The target was a glutaredoxin family protein from Burkholderia, with the sequence: MAFTLYGRGWCHLCDEMQVALAPVAAEFHLPVTVIDIDTDPALVERYDEDVPVLLLDGVEMCRHRFDEGAVRTALSRRPAGSGA

The starting binder was a nanobody (VHH), with the sequence: QVQLVESGGGLVQAGGSLRLSCAASGYTSDIYVMGWFRQAPGKEREGVAAMKIITGTALYADSVKGRFTISRDKGKNTVYLQMDSLKPEDTATYYCAAFLGYDYRLYEIQWGQGTQVTVSS

Predicted structure:
């Protein structure tokens, strides 16, 4: 399981989402990959006015503002791992 | 390894001010968020303020907005919590936390030892 956050430089909302996500990601020991959409023209075309966009394993959790409830619900619906 | 050392706690009267410091040492390059949490007796630990270290972007708990300010030094290894207009309900042990992020690695939290803040009426 991993988070992906599409964002850009000089993006206050993107920074706020990173700050808000940090405690949740740490609690669940999940990596966060931040992708700067300005490094790829296809990503700019797709996400330009939508960043930040947060995904968990490719599924969109929220955009613009962190939705802790949606994220925690998605985390609780994951299987407890095959070995748990 | 990262170590965090808090300082600046103490006893202060309501309406007063304190400034907490949290100095990070060791392998600090993976720290991407630092923040302050607090725990009053019989209560759960709660977030107070946190900052993305590279950009300085900060978030605050609603109960402290307008009264507390998180900041950092130029080396980005020390964060501060300026606490103004203190109230008795701000009485708690205050903990610094560092959230370590690393490409394709799990996040980890490093905690400080805590510093006591007591606000008398």
């Amino acid at each position: 399981m991993a988070f992906t956050l599409y964002g850009r430089g000089w993006c206050h909302l993107c920074d706020e989402m990173q700050v808000a996500l940090a405690p949740v990601a740490a609690e669940f020991h999940l990596p966060v990959t931040v992708i700067d959409i300005d490094t790829d023209p296809a990503l700019v075309e797709r996400y330009d006015e939508d960043v930040p966009v947060l995904l968990l394993d490719g599924v969109e959790m929220c955009r613009h503002r962190f939705d802790e409830g949606a994220v925690r619900t998605a985390l609780s619906r994951r299987p407890a791992g095959s070995g748990a | 390894q990262v170590q965090l050392v808090e300082s600046g706690g103490g006893l202060v009267q309501a309406g007063g001010s304190l400034r907490l410091s949290c100095a990070a040492s060791g392998y600090t390059s993976d720290i991407y968020v630092m923040g302050w949490f607090r725990q009053a007796p019989g209560k759960e630990r709660e977030g107070v303020a946190a900052m993305k270290i590279i950009t300085g972007t900060a978030l605050y708990a609603d109960s402290v907005k307008g009264r507390f300010t998180i900041s950092r030094d130029k080396g980005k290894n020390t964060v501060y919590l300026q606490m103004d207009s203190l109230k008795p309900e701000d009485t708690a042990t205050y903990y610094c936390a560092a959230f370590l992020g690393y490409d394709y690695r799990l996040y980890e939290i490093q905690w400080g030892q805590g510093t006591q803040v007591t606000v008398s009426s």

The site ran along a helical stretch of the target, from acidic D15 and E16, past Q18, to a hydrophobic face formed by V19, A20, A22, P23, A25 and A26. It continued through a loop (H29 to P31) into a strand beginning at V32. The nanobody's CDR2 lay at the acidic end, CDR1 near the middle and CDR3 toward the loop. Numbering is sequential along each chain and follows no antibody scheme. All structures, and all effects on binding, were computed rather than measured.

## Variant 1: position 107

Changing Y to V at position 107 of the binder produced tighter predicted binding than the starting design. In CDR3, tyrosine had touched target A22, A25, A26 and V32, and valine kept all but A22. Binder Y102 gained hydrogen bonds to the target backbone at Q18 and A22, suggesting that the smaller hydrophobic residue let the loop settle differently. This became the working design.

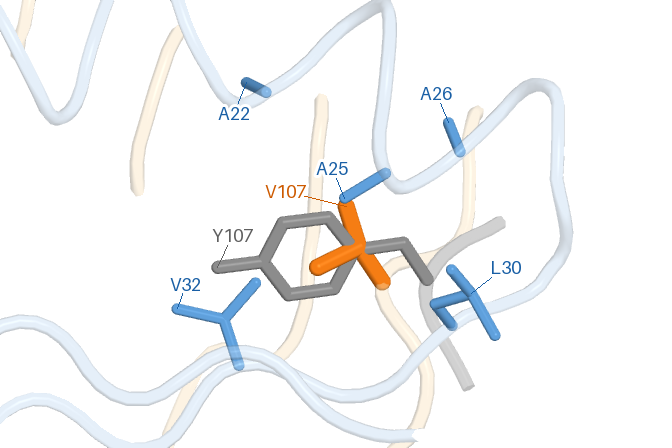
Y (gray) to V (orange) at position 107, with target A22, A25, A26, L30 and V32 in blue. Here and below, any dashes link polar atoms that lie close in one sampled model; the text counts only contacts that most of the models share.

## Variant 2: position 57

Carrying T to S at position 57, the binder was predicted to attach far less firmly. This CDR2 threonine had hydrogen-bonded to target D15 while resting against H12 and E16. Serine retains the hydroxyl, yet no reliable arrangement emerged, so the methyl group probably supplied packing or oriented the bond.

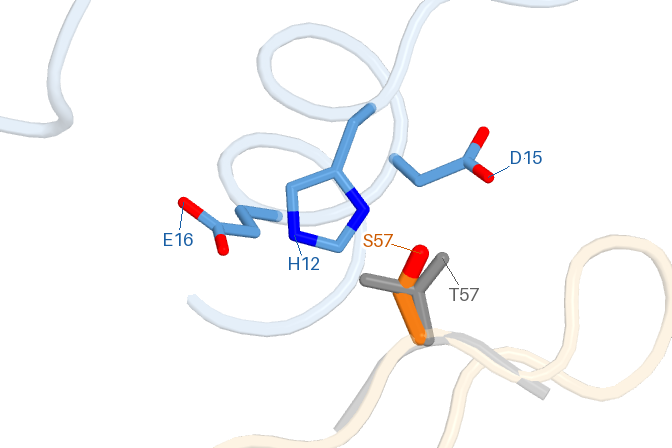
T to S at position 57, overlaid on the earlier pose by target H12, D15 and E16.

## Variant 3: positions 99 and 106

Under F to G at position 99 and L to D at position 106, the modelled interface became much weaker. Binder F99 had covered target A22, P23 and A26, and L106 had met L30 and P31. The variant could not be placed with confidence. Lost hydrophobic coverage was a plausible cause, although neither substitution was tested alone.

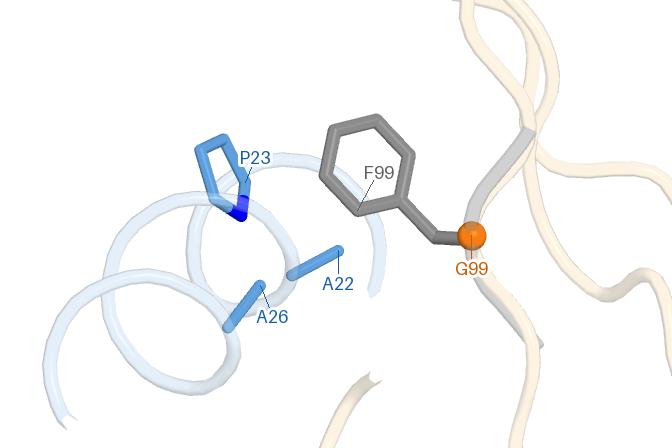
F to G at position 99, overlaid on the earlier pose by target A22, P23 and A26.

## Variant 4: positions 106 and 107

Compared with the working design, L to G at position 106 with V to Y at position 107 produced much looser predicted binding. Glycine only grazed target L30 and P31, where leucine had packed. Tyrosine reached the same residues as valine, but binder Y102 lost its hydrogen bonds to the target backbone.

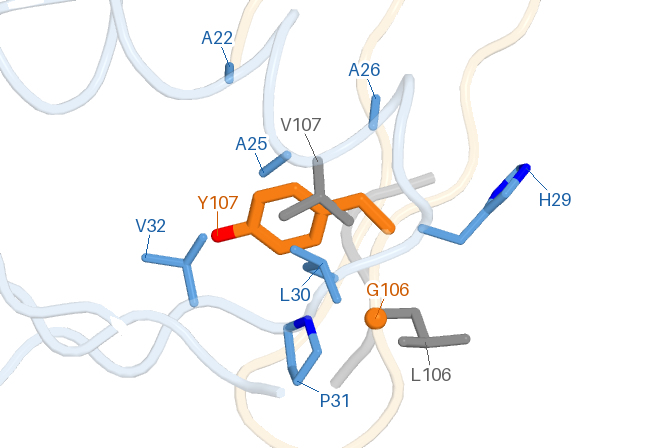
L to G at position 106 and V to Y at position 107, near target A25, A26, L30 and P31.

## Variant 5: positions 55 and 57

With T to Q at position 55 and T to N at position 57, the binder was expected to hold far less firmly. Both threonines had hydrogen-bonded to target D15. Although amides can also donate such bonds, neither did so here: the binder shifted, leaving Q55 brushing target W10 and N57 without a stable partner.

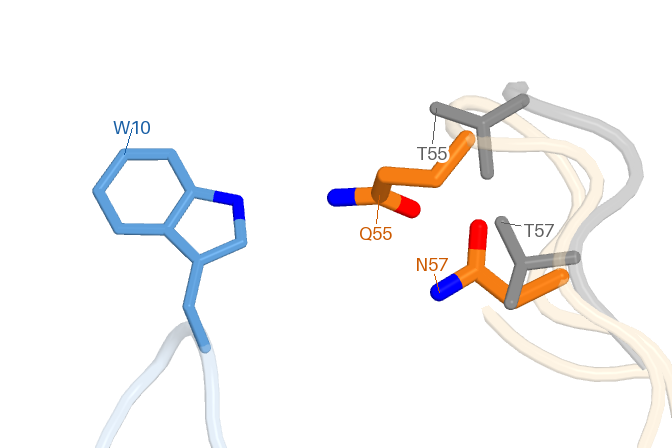
T to Q at position 55 and T to N at position 57 near target W10, with the old binder overlaid on the new pose.

## Variant 6: position 52

Under K to R at position 52, the computed interface weakened. Arginine preserved this CDR2 lysine's salt bridge to target D15 and hydrogen bond to Q18. Binder Y32 and Y102 lost their bonds to Q18, however, so the bulkier charged group may have disturbed the local fit.

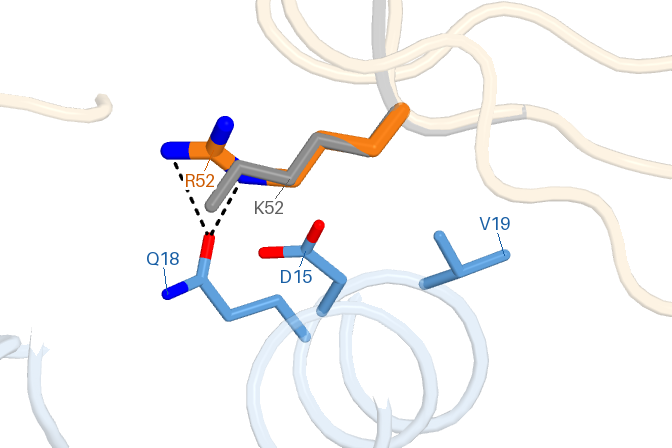
K to R at position 52, with target D15, Q18 and V19.

## Variant 7: position 33

Substituting V to W at position 33 gave much looser predicted binding. The CDR1 valine had sat against target V19 and A22, whereas tryptophan met D15 and V19 in a different pose. The indole ring was probably too large for the original arrangement.

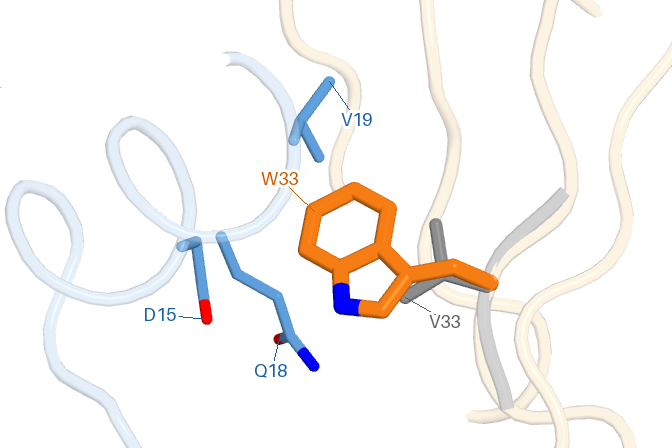
V to W at position 33 near target D15, Q18 and V19, with the old binder overlaid on the new pose.

## Variant 8: position 59

Carrying L to F at position 59, the binder attached far less firmly in the model. Leucine, in CDR2, had fitted against target E16, V19 and A20. Phenylalanine is also hydrophobic but yielded no dependable complex, suggesting that shape mattered here.

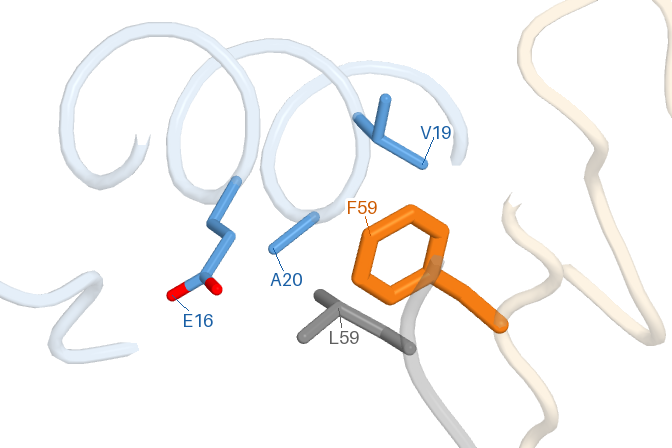
L to F at position 59, with target E16, V19 and A20.

## Variant 9: position 109

Under I to L at position 109, the predicted interface became neither clearly stronger nor weaker. Leucine touched target A26 more lightly than isoleucine had, apparently at little cost. The working design kept isoleucine.

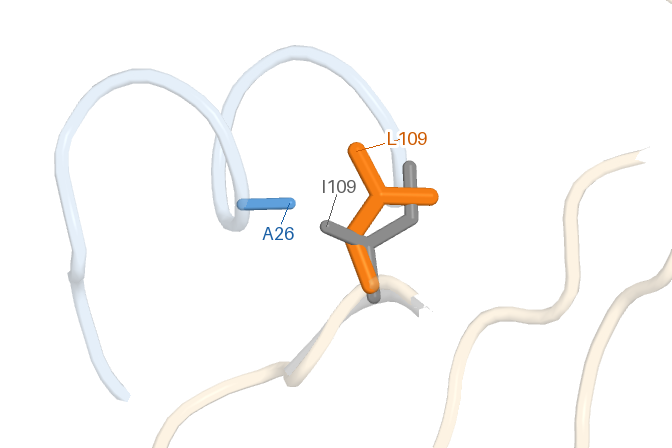
I to L at position 109, with target A26.

## Variant 10: position 106

Changing L to E at position 106 produced tighter predicted binding. Leucine had contacted target L30 and P31, while glutamate lay against H29 and L30, and binder V107 gained a backbone-to-backbone hydrogen bond with L30. That bond and a carboxylate beside histidine may have outweighed the bonds that binder Y32 and Y102 lost to target Q18. The substitution was carried forward.

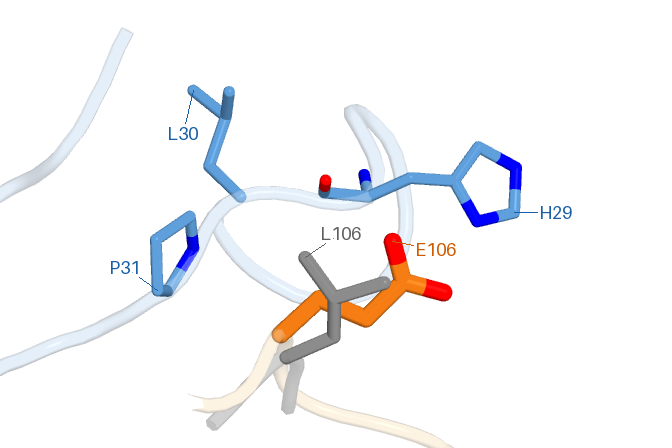
L to E at position 106, with target H29, L30 and P31.

## Variant 11: positions 33 and 107

With V to I at position 33 and V to E at position 107, the binder was expected to attach much less firmly. Binder V33 had met target V19 and A22, and V107 had met A25 and A26. No convincing pose remained, which could reflect added bulk, a charge against nonpolar residues, or both.

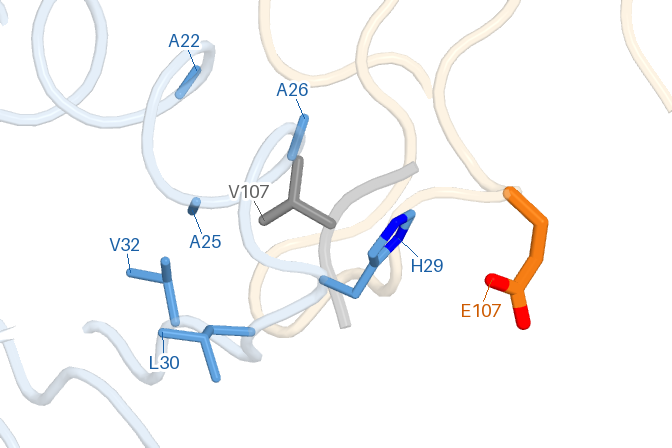
V to E at position 107, overlaid on the earlier pose by target A25, A26 and L30.

## Variant 12: position 33

Under V to E at position 33, the modelled interface became far weaker. The binder's placement was uncertain, probably because target V19 and A22, which had packed against valine, offered a carboxylate nothing in exchange for its water.

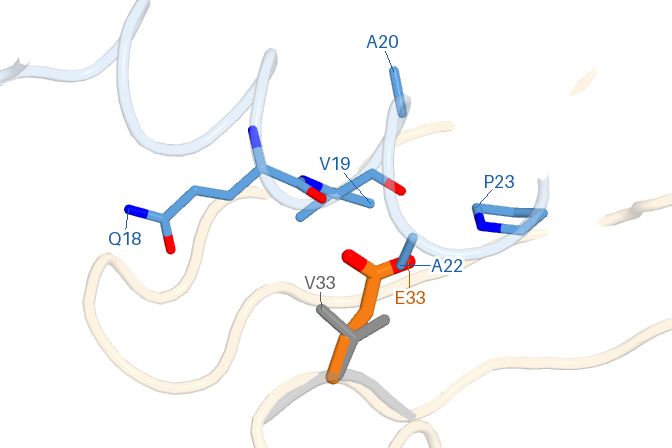
V to E at position 33, overlaid on the earlier pose by target V19 and A22.

## Variant 13: position 104

Changing Y to A at position 104 produced roughly equivalent predicted binding. Packing against target T33 gave way to a backbone hydrogen bond with target V32, and binder Y102 bonded to the helix backbone again. Gains and losses apparently balanced, and the substitution was not retained.

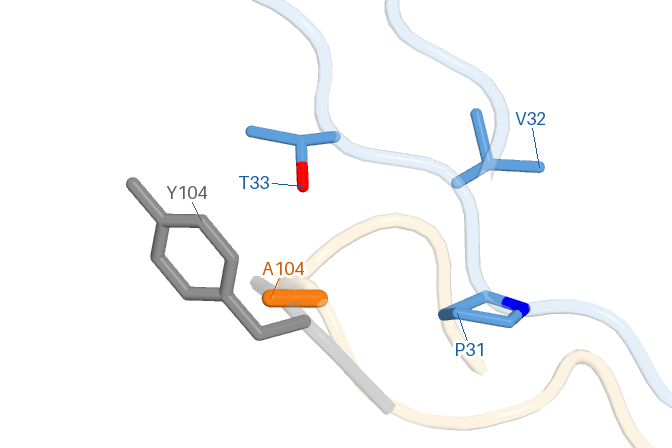
Y to A at position 104, with target P31, V32 and T33.

## Variant 14: positions 102 and 104

Carrying Y to T at both positions 102 and 104, the binder was predicted to attach more firmly. Residue 102 still only skimmed target V32, and residue 104 traded packing on target T33 for a faint contact with P31. These contacts did not explain the gain, but a new hydrogen bond from binder E106 to target H29 suggested an indirect effect through CDR3. Both substitutions entered the working design.

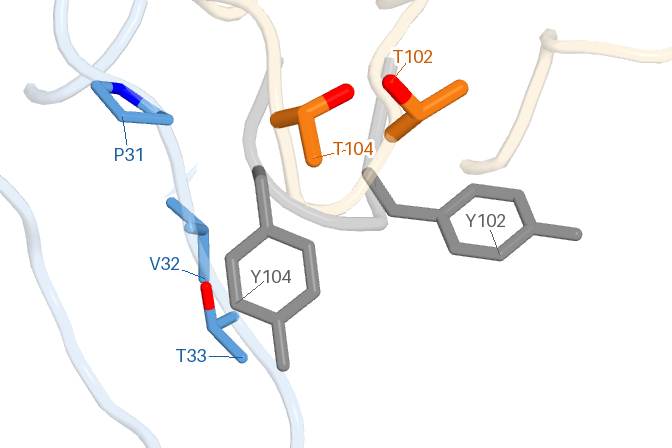
Y to T at positions 102 and 104, with target P31, V32 and T33.

## Variant 15: position 55

Under T to Y at position 55, the computed interface weakened greatly. Threonine had packed against target D15 and hydrogen-bonded to it, whereas tyrosine scarcely made contact. Its hydroxyl probably lay too far from the backbone to serve the same role.

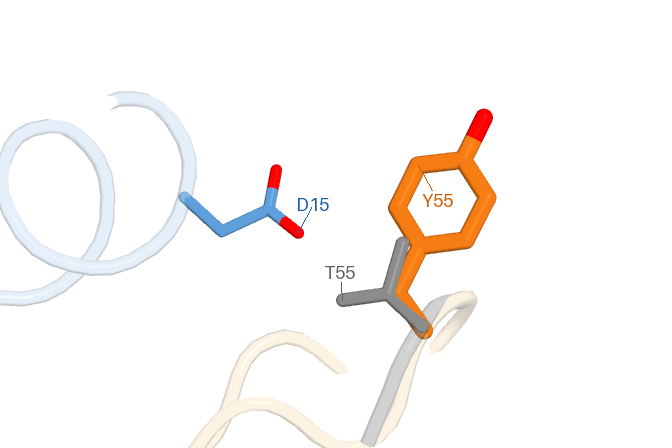
T to Y at position 55, with target D15.

## Variant 16: position 107

Relative to the working design, V to A at position 107 gave looser predicted binding. Alanine kept the contacts with target A25 and A26 and the backbone bond to L30, but binder E106 lost its bond to H29 and its packing on L30. Valine's branched side chain may have helped to position its neighbour.

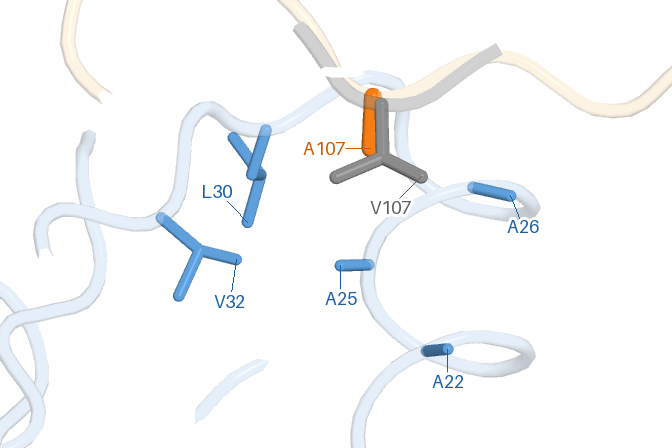
V to A at position 107, with target A25, A26 and L30.

## Variant 17: positions 52 and 107

With K to R at position 52 and V to Q at position 107, the binder was expected to hold far less firmly. Lysine had paired with target D15, valine had covered A25 and A26, and no trustworthy pose survived their replacement. Arginine had already been unfavourable alone, and a polar amide facing alanines may have added to the penalty.

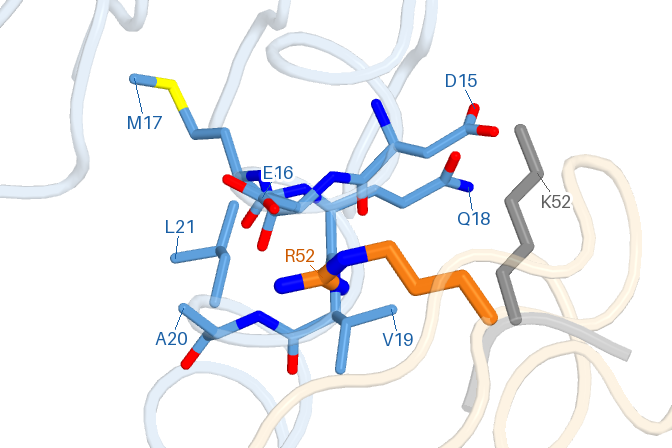
K to R at position 52, overlaid on the earlier pose by target D15 and Q18.

## Variant 18: position 33

Under V to E at position 33, now alongside binder T102 and T104, the predicted interface again became far weaker. Valine's packing on target V19 and A22 gave way to an ill-defined complex, so the altered CDR3 evidently did not offset a charge here.

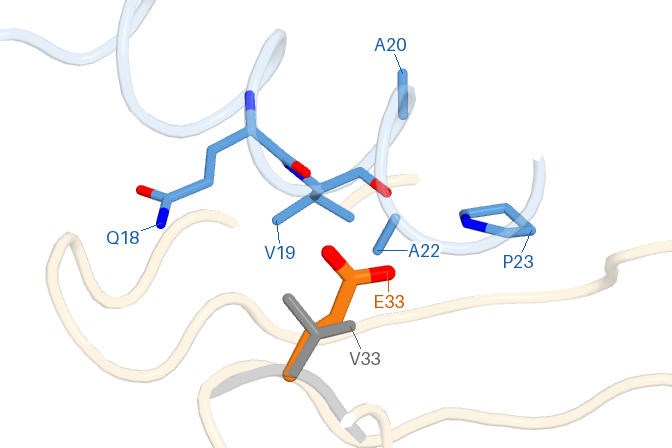
V to E at position 33, overlaid on the earlier pose by target V19, A22 and P23.

## Variant 19: positions 105 and 107

Combining R to Y at position 105 with V to Y at position 107 produced much looser predicted binding. Residue 105 remained marginal near target P31. Binder Y107 reached target V32 but gave up A25, A26 and the backbone bond to L30, while E106 lost its bond to H29. This was consistent with excess bulk at 107, although the two effects were not separated.

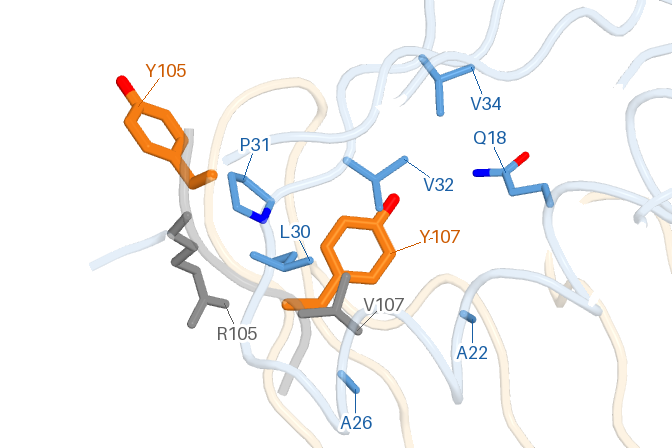
R to Y at position 105 and V to Y at position 107, near target A26, L30, P31 and V32.

## The resulting design

The best design was variant 14, with the sequence: QVQLVESGGGLVQAGGSLRLSCAASGYTSDIYVMGWFRQAPGKEREGVAAMKIITGTALYADSVKGRFTISRDKGKNTVYLQMDSLKPEDTATYYCAAFLGTDTREVEIQWGQGTQVTVSS

It combined Y to T at positions 102 and 104, L to E at position 106 and Y to V at position 107. Its interface was confidently modelled, and its predicted binding was far better than that of the starting nanobody.

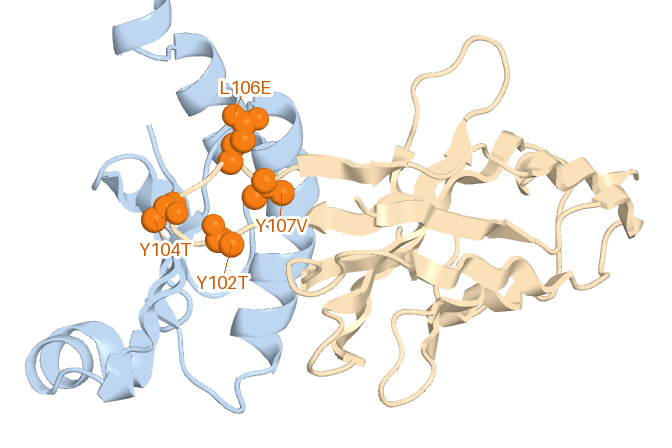
The final complex, with the target pale blue, the binder pale orange and the substituted side chains as orange spheres.

At the acidic end of the site, the predictions favoured threonines at binder positions 55 and 57 and lysine at 52, all converging on target D15. Even conservative replacements at 52 and 57 were costly. Along the hydrophobic face, they favoured valine at 33 and leucine at 59, and argued against aromatic rings at either or an acid at 33. Binder F99 also covered this face, although it was never varied alone, and position 109 accepted isoleucine or leucine.

Near the target loop, the predictions favoured glutamate at 106, beside target H29, and a mid-sized hydrophobic residue at 107, where valine surpassed both alanine and tyrosine. Charged or polar residues at 107 fared badly, though only in paired substitutions. Threonines at 102 and 104 were preferred as a pair over tyrosines, despite making little direct contact.